Substitutions in a minibinder against a Janthinobacterium DUF4440 protein

The target was a DUF4440 domain-containing protein from Janthinobacterium.

Target sequence: MLACAAFCLQADAAEPTLEATIVALDAKAFDAFNHCADAGRLQEHASYFARDVEFYHDQGGVTWNRDAMLANTQQHVCGKFRREIVAGSQRVYPIQDFGAIEQGSHRFCQFDTGSCDGLADFTIIWKQSPAGWHMTRVLSYGHRANK

Starting binder sequence: GMTLKEARDLSKELIEKLKKAAENGSEKAEELAEQLEEVLEEIKEFMEEVGDGEDGEEEIDVQNPEKVDNKELRRITRKFKKVLYKTIFLLFLP

A model of the two together, with the target as the first chain:
């Protein structure tokens, strides 16, 4: 009787591509960001980052770790802005024995008006470890008007 | 909400950050620094004119300026919100 083997085969039927994996992780991380005024959601967003993540912003400079990034987000962003991927812009590439590169474009929209005034390009370095996938470097650049 | 004293102090902090970005060639940061300096002076003038002795403890509804009862304060709050949100986008959003 092969009930265990049949169950194991069913459980292993499909694995998502790297692209699908990273796109889903980005969506979850920034859904938490987009709701970070709500209890627990800022910490949920934080769980997608390495403690020593570095954040490079072409206008705002460098944020050197997760705690500093979260303090800025809590102080200035939560309840005011949401992040939105430009549809079709994401590209994902493997990094051998490490993780993935994610590239794309995103805009930021105000909750109160719905206005999306700005657009930027981004690059994220994701690291895969036994603890899961975490963002280690985030670059946001080319900030320009969304017109 | 935010108090007028808090709005004044945040304005001073953000002007410094905007001026640093402007030194590195950011034309948008230079424009926003000028706009925020104007708002800062309007906040300070309003605080001096009211002279309430609480050193700017009056609260403003930055997210909903139309809820501010005082007409002049409502106008200042609208300007502050507009410049503040552009500054946040420029300096702090990923």
């Amino acid at each position: 009787m092969l009930a265990c083997a049949a169950f194991c085969l069913q459980a292993d039927a499909a694995e998502p591509t790297l692209e699908a994996t990273i796109v889903a992780l980005d969506a979850k991380a920034f859904d938490a960001f987009n709701h970070c005024a709500d209890a627990g959601r800022l910490q949920e967003h934080a769980s997608y980052f390495a403690r020593d993540v570095e954040f490079y912003h072409d206008q705002g400079g460098v944020t050197w770790n997760r705690d500093a990034m979260l303090a800025n987000t809590q102080q200035h962003v939560c309840g005011k802005f949401r992040r939105e991927i430009v549809a079709g812009s994401q590209r994902v590439y493997p990094i051998q024995d490490f993780g993935a590169i994610e590239q794309g474009s995103h805009r930021f929209c105000q909750f109160d008006t719905g206005s999306c005034d700005g657009l930027a390009d981004f690059t994220i370095i994701w690291k895969q470890s036994p603890a899961g996938w975490h963002m280690t470097r985030v670059l946001s650049y080319g900030h320009r008007a969304n017109k | 909400g935010m108090t007028l004293k808090e709005a004044r102090d945040l304005s001073k902090e953000l002007i410094e950050k905007l001026k640093k970005a402007a030194e590195n060639g950011s034309e948008k940061a230079e424009e926003l620094a000028e706009q925020l300096e104007e708002v800062l002076e309007e906040i300070k003038e309003f605080m001096e004119e009211v002279g309430d002795g609480e050193d700017g403890e009056e609260e403003i509804d930055v997210q909903n300026p139309e809820k501010v009862d005082n007409k002049e304060l409502r106008r200042i709050t609208r300007k502050f919100k507009k410049v503040l949100y552009k500054t946040i986008f420029l300096l702090f959003l990923p």

All structures and binding outcomes here were computed predictions, not measurements.

The first trial put P94Y at the binder's C-terminus, and engagement with the target was predicted to be enhanced. Proline had rested against the target's F33, F55 and F108. Tyrosine gave up F108 but reached on to target F30, H45, F49 and M69, hydrogen-bonding to H45 while keeping the backbone bonds to target H106 and S140. A large ring with a polar tip apparently suited this mostly aromatic pocket. The variant became the running best.

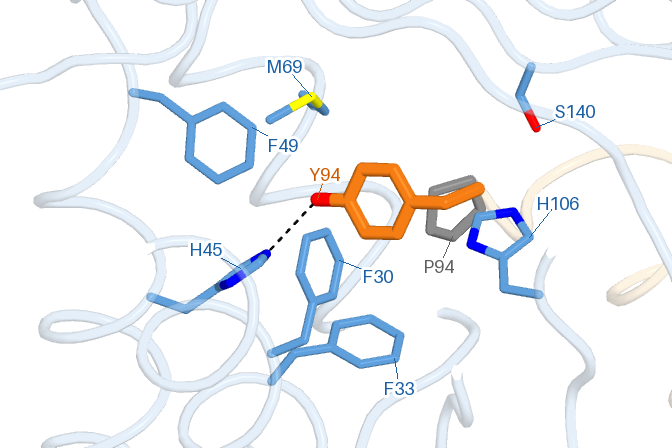
P94Y beside target F30, F33, H45, F49 and M69, with the old side chain gray, the new one orange and target residues blue. Only one of the repeated predictions is pictured each time, with dashes for its possible hydrogen bonds; the text goes by what most predictions agree on, which may be fewer bonds.

Q63E, in a binder loop, was computed to be an affinity-neutral change. Glutamine had only grazed the target's G79 and K80, and glutamate merely brushed target D112, so neither seemed to contribute much. The running best was unchanged.

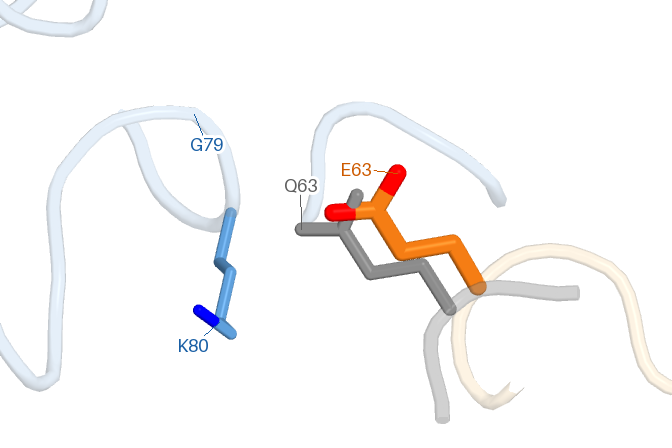
Q63E near target G79 and K80.

The third trial combined L91I, F92Y and L93T, where the binder's third helix ran into its tail, and the predicted outcome was a large gain in binding. I91 still lay against target Q59 and G60, and Y92 against target N72 and H76. T93 kept its contacts with target F81 and F108 and its backbone bond to H57, but lost those with V77 and H143. Meanwhile, binder F89 picked up target F81, and binder Y94 picked up target F108. The smaller residue at 93 may have let its neighbours settle in, but no single substitution could be credited. All three were carried forward.

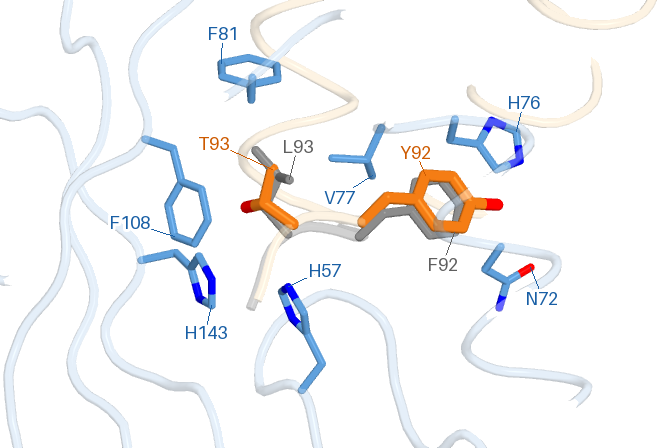
L93T and F92Y among target H57, N72, H76, F81 and F108.

For T93A, in the binder's tail, the modelled strength of binding shrank. Alanine retained the backbone bond to target H57 and the contact with F108 but no longer reached F81, and binder Y94 lost touch with target F49. A methyl group was probably too little to fill this spot, and threonine stayed.

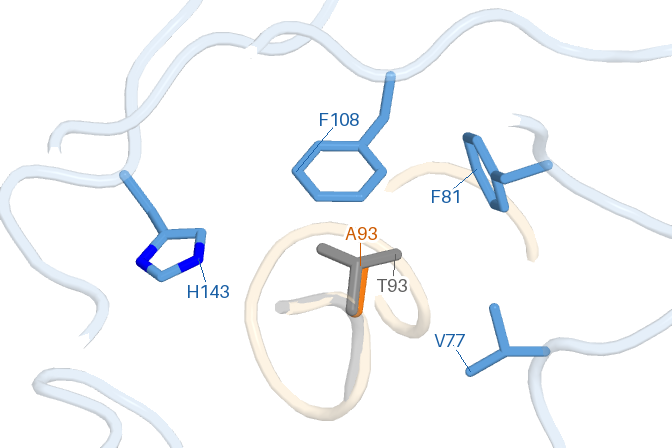
T93A beside target V77, F81, F108 and H143.

With F89S in its third helix, the binder was expected to bind less strongly. Phenylalanine had sat among the target's F81, F108, G118, L119 and H143. Serine packed against F81 alone and hydrogen-bonded to the G118 backbone, while binder I91 slipped off target G60. The new bond apparently could not repay the loss of a well-packed ring, so F89 was kept.

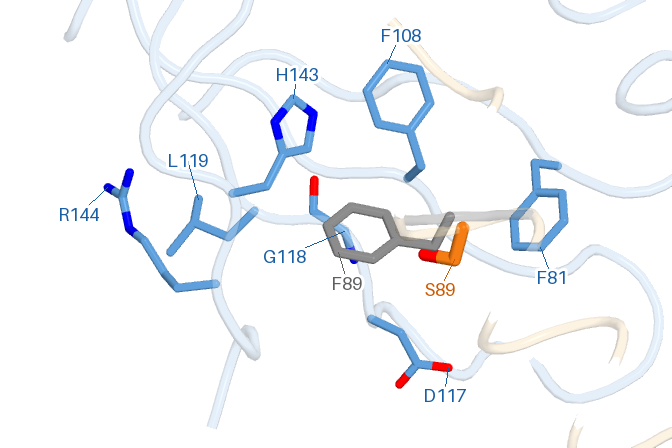
F89S among target F81, F108, G118, L119 and H143.

As for L90H, one residue along, the binder was predicted to hold the target more loosely. Leucine had leaned on target Q59, and histidine kept that contact and added a hydrogen bond to it. The contacts therefore did not explain the loss, although stripping water from a polar ring may have carried a cost. Leucine remained.

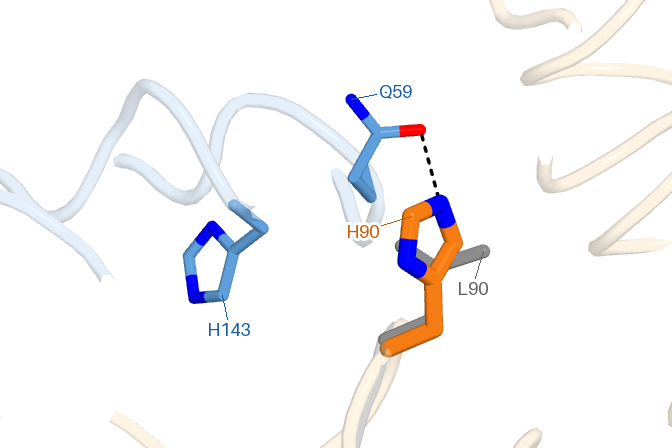
L90H near target Q59 and H143.

When the binder took on A29Y in its second helix with Y85Q and F89Y in its third, engagement was predicted to be greatly impaired. A29 had only skimmed target Q59, but Y85 had covered target K80, F81 and Q110 and hydrogen-bonded to D112, and F89 had occupied the site around target F108 and G118. The variant could not be placed reliably on the target, leaving its contacts unknown and the blame unassigned. None of these substitutions was kept.

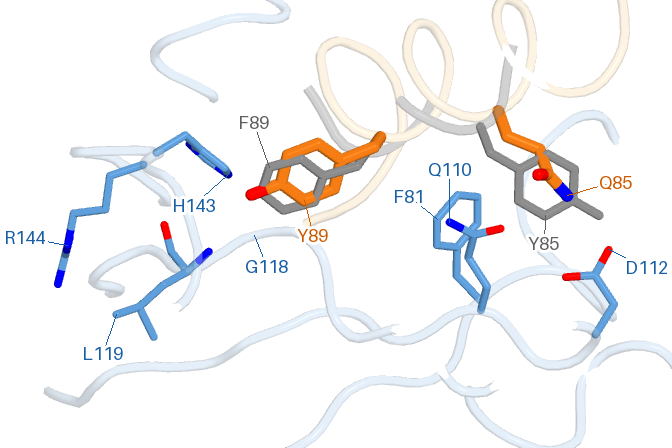
F89Y and Y85Q with target F81, Q110, D112, G118 and H143.

The combination of K81I, I91Y and Y92F, all in the binder's third helix, was computed to be strongly affinity-reducing. Isoleucine removed the salt bridge from binder K81 to target D112 and found no lasting partner. Y91 still touched target Q59 and G60 but lost the backbone bond to H57, while F92 stayed on target H76 and exchanged its packing against N72 for a backbone bond. Binder S26, I88 and Y94 also lost their links to target Q59, H76 and H106, respectively. The damage could not be traced to one substitution, and the running best stood.

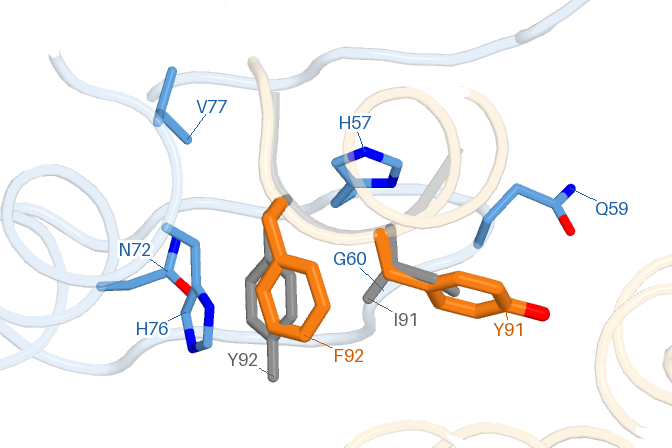
I91Y and Y92F beside target H57, Q59, G60, N72 and H76.

Y94P restored the binder's original terminal residue, and the predicted outcome was a large loss of binding. Proline touched the target's F33, F55 and F108 but gave up F30, F49 and H45, along with the hydrogen bonds to H45 and H106. A new bond from binder Q63 to the target's G79 backbone did not compensate. This mirrored the first trial and again suggested that the pocket needed filling. Y94 stayed.

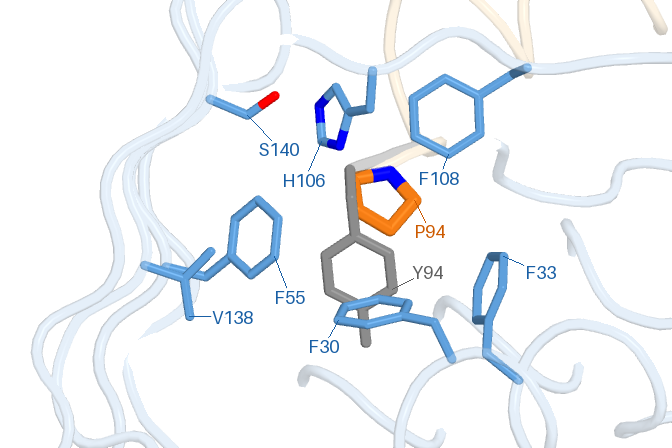
Y94P among target F30, F33, F55, H106 and F108.

For K81E, I88F and F89M together in the third helix, the computed strength of binding fell. Glutamate set a negative charge beside target D112, replacing an attraction with a likely repulsion. F88 kept target H76, K80 and F81 but lost V77. M89 held target F81 and F108 while trading G118, L119 and H143 for Q110 and D117. The backbone bonds from binder I91 to target H57 and from binder Y94 to target H106 also disappeared. Any of these changes could have contributed, and the set was dropped.

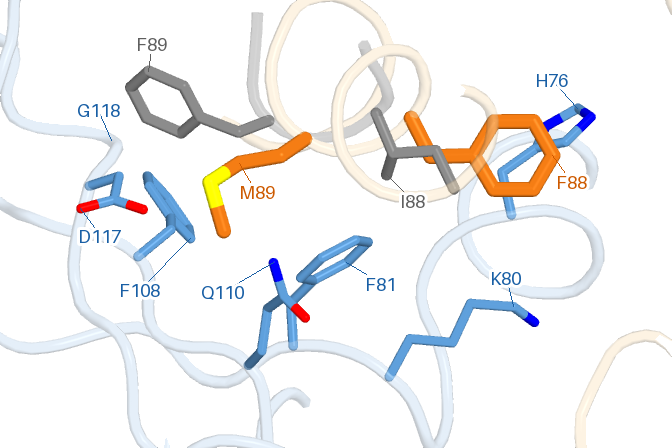
F89M and I88F with target H76, K80, F81, F108, Q110 and D117.

With K71P, far back along the third helix, the binder was expected to bind more strongly. Neither lysine nor proline made a persistent contact with the target. Elsewhere, binder I88 lost target K80, binder I91 lost target G60, and binder Y94 lost its backbone bond to target S140, so the contacts offered no explanation for the gain. Proline restricts the backbone and might have altered how the helix was presented, but that was conjecture. This variant became the running best.

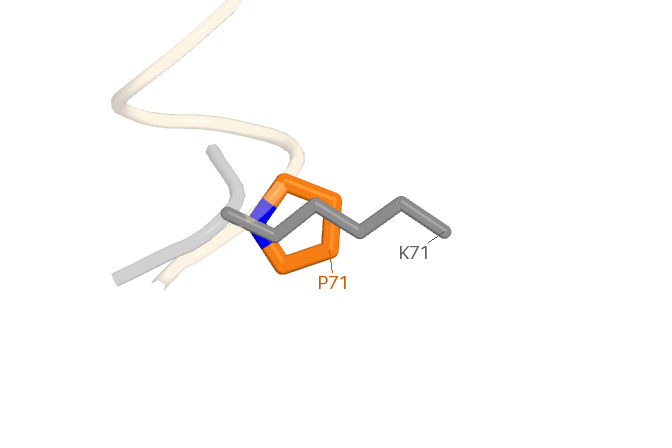
K71P on the binder, with no target residue close enough to draw.

As for K81N, F89L and Y92R, made together in the third helix, the binder was predicted to hold the target far more loosely. These removed the charge paired with target D112, the ring beside target F81 and F108, and the ring against target N72 and H76. No dependable binding arrangement emerged, so the new side chains could not be judged individually. The running best was retained.

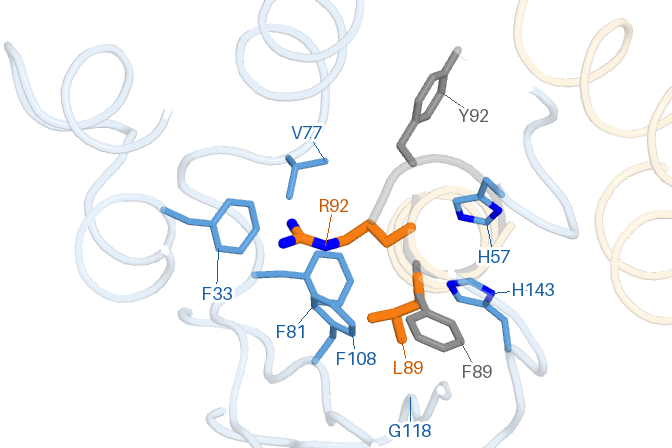
F89L and Y92R, overlaid on the earlier design's pose, with target H57, V77, F81, F108 and H143.

When the binder took on K81A alone, its engagement was predicted to be severely impaired. Alanine lost the salt bridge to target D112 and made no stable contact of its own. Binder Q63 and Y85 gained contacts with D112, and binder I88 exchanged target V77 for K80, without rescuing the design. This isolated the lysine's importance, probably as a charge partner, and suggested that its removal had also hurt the combinations containing K81I, K81E and K81N. Lysine was kept.

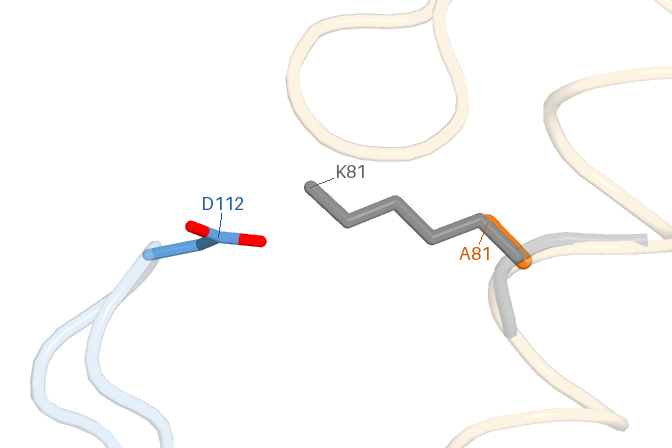
K81A beside target D112.

Y94L, at the binder's terminus, was modelled as a sharply affinity-reducing change. Leucine reached the target's F30, F55 and F108 but not F33, F49 or H45, and had no hydroxyl to offer that histidine. Binder I88 and I91 regained target K80 and G60, to little avail. Taken with the proline result, this implied that hydrophobicity alone was insufficient, though it did not separate the value of tyrosine's ring from that of its hydroxyl. Tyrosine remained.

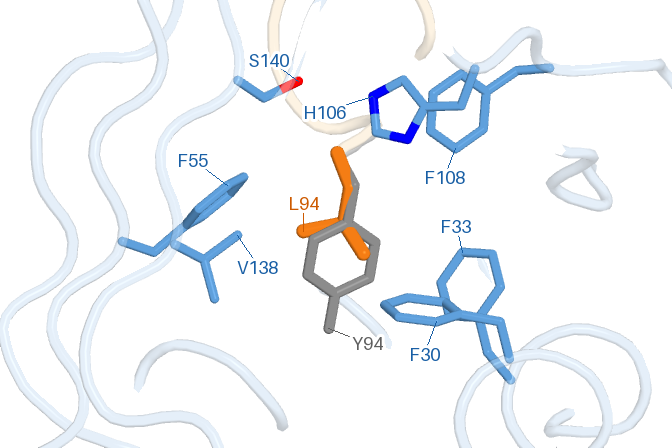
Y94L among target F30, F33, F55, H106, F108 and S140.

The predicted outcome of F89Y by itself, in the third helix, was a loss of binding. The ring still met target F81, F108, G118 and H143, but packing against L119 gave way to hydrogen bonds with the target backbone at L119 and R144. Binder I88, I91 and Y94 even recovered contacts, so the loss was not obvious from the interface. As with serine, a hydroxyl here may have cost more in lost hydration than its bonds returned. F89 was retained.

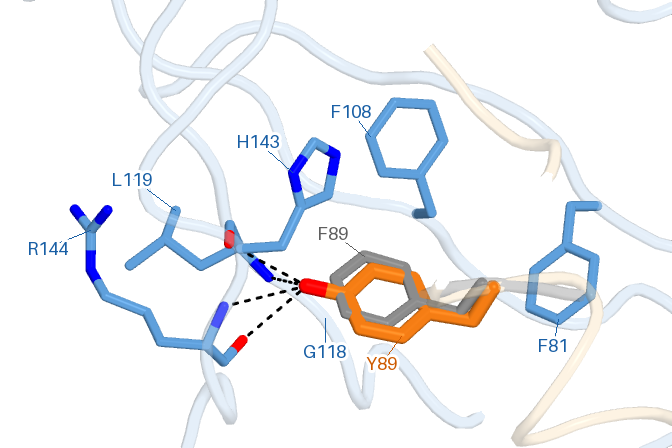
F89Y among target F81, F108, G118, L119, H143 and R144.

The best design overall carried K71P, L91I, F92Y, L93T and P94Y. It was predicted to bind far better than the starting binder, with a confidently modelled interface.

Final binder sequence: GMTLKEARDLSKELIEKLKKAAENGSEKAEELAEQLEEVLEEIKEFMEEVGDGEDGEEEIDVQNPEKVDNPELRRITRKFKKVLYKTIFLIYTY

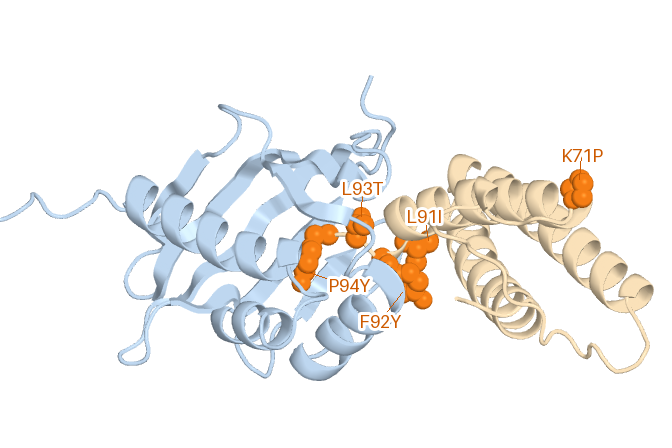
The final complex, with the target pale blue, the binder pale orange and the side chains that differ from the start as orange spheres.

The predictions favored a binder that engaged this target through its third helix and tail. They preferred tyrosine at 94 for the aromatic pocket around target H45, lysine at 81 opposite target D112, and phenylalanine at 89 against target F81 and F108. Binder Y85 and I88 added packing on target F81, though neither was varied alone. Binder I91, Y92 and T93 were favored as a set, with the backbone at 91 and 93 bonded to target H57, and proline at 71 helped without steadily touching the target. The changes to avoid were removing the positive charge at 81, putting proline or leucine at 94, trimming 93 to alanine, and replacing the nonpolar side chains at 89 or 90 with polar ones, even where these made new hydrogen bonds.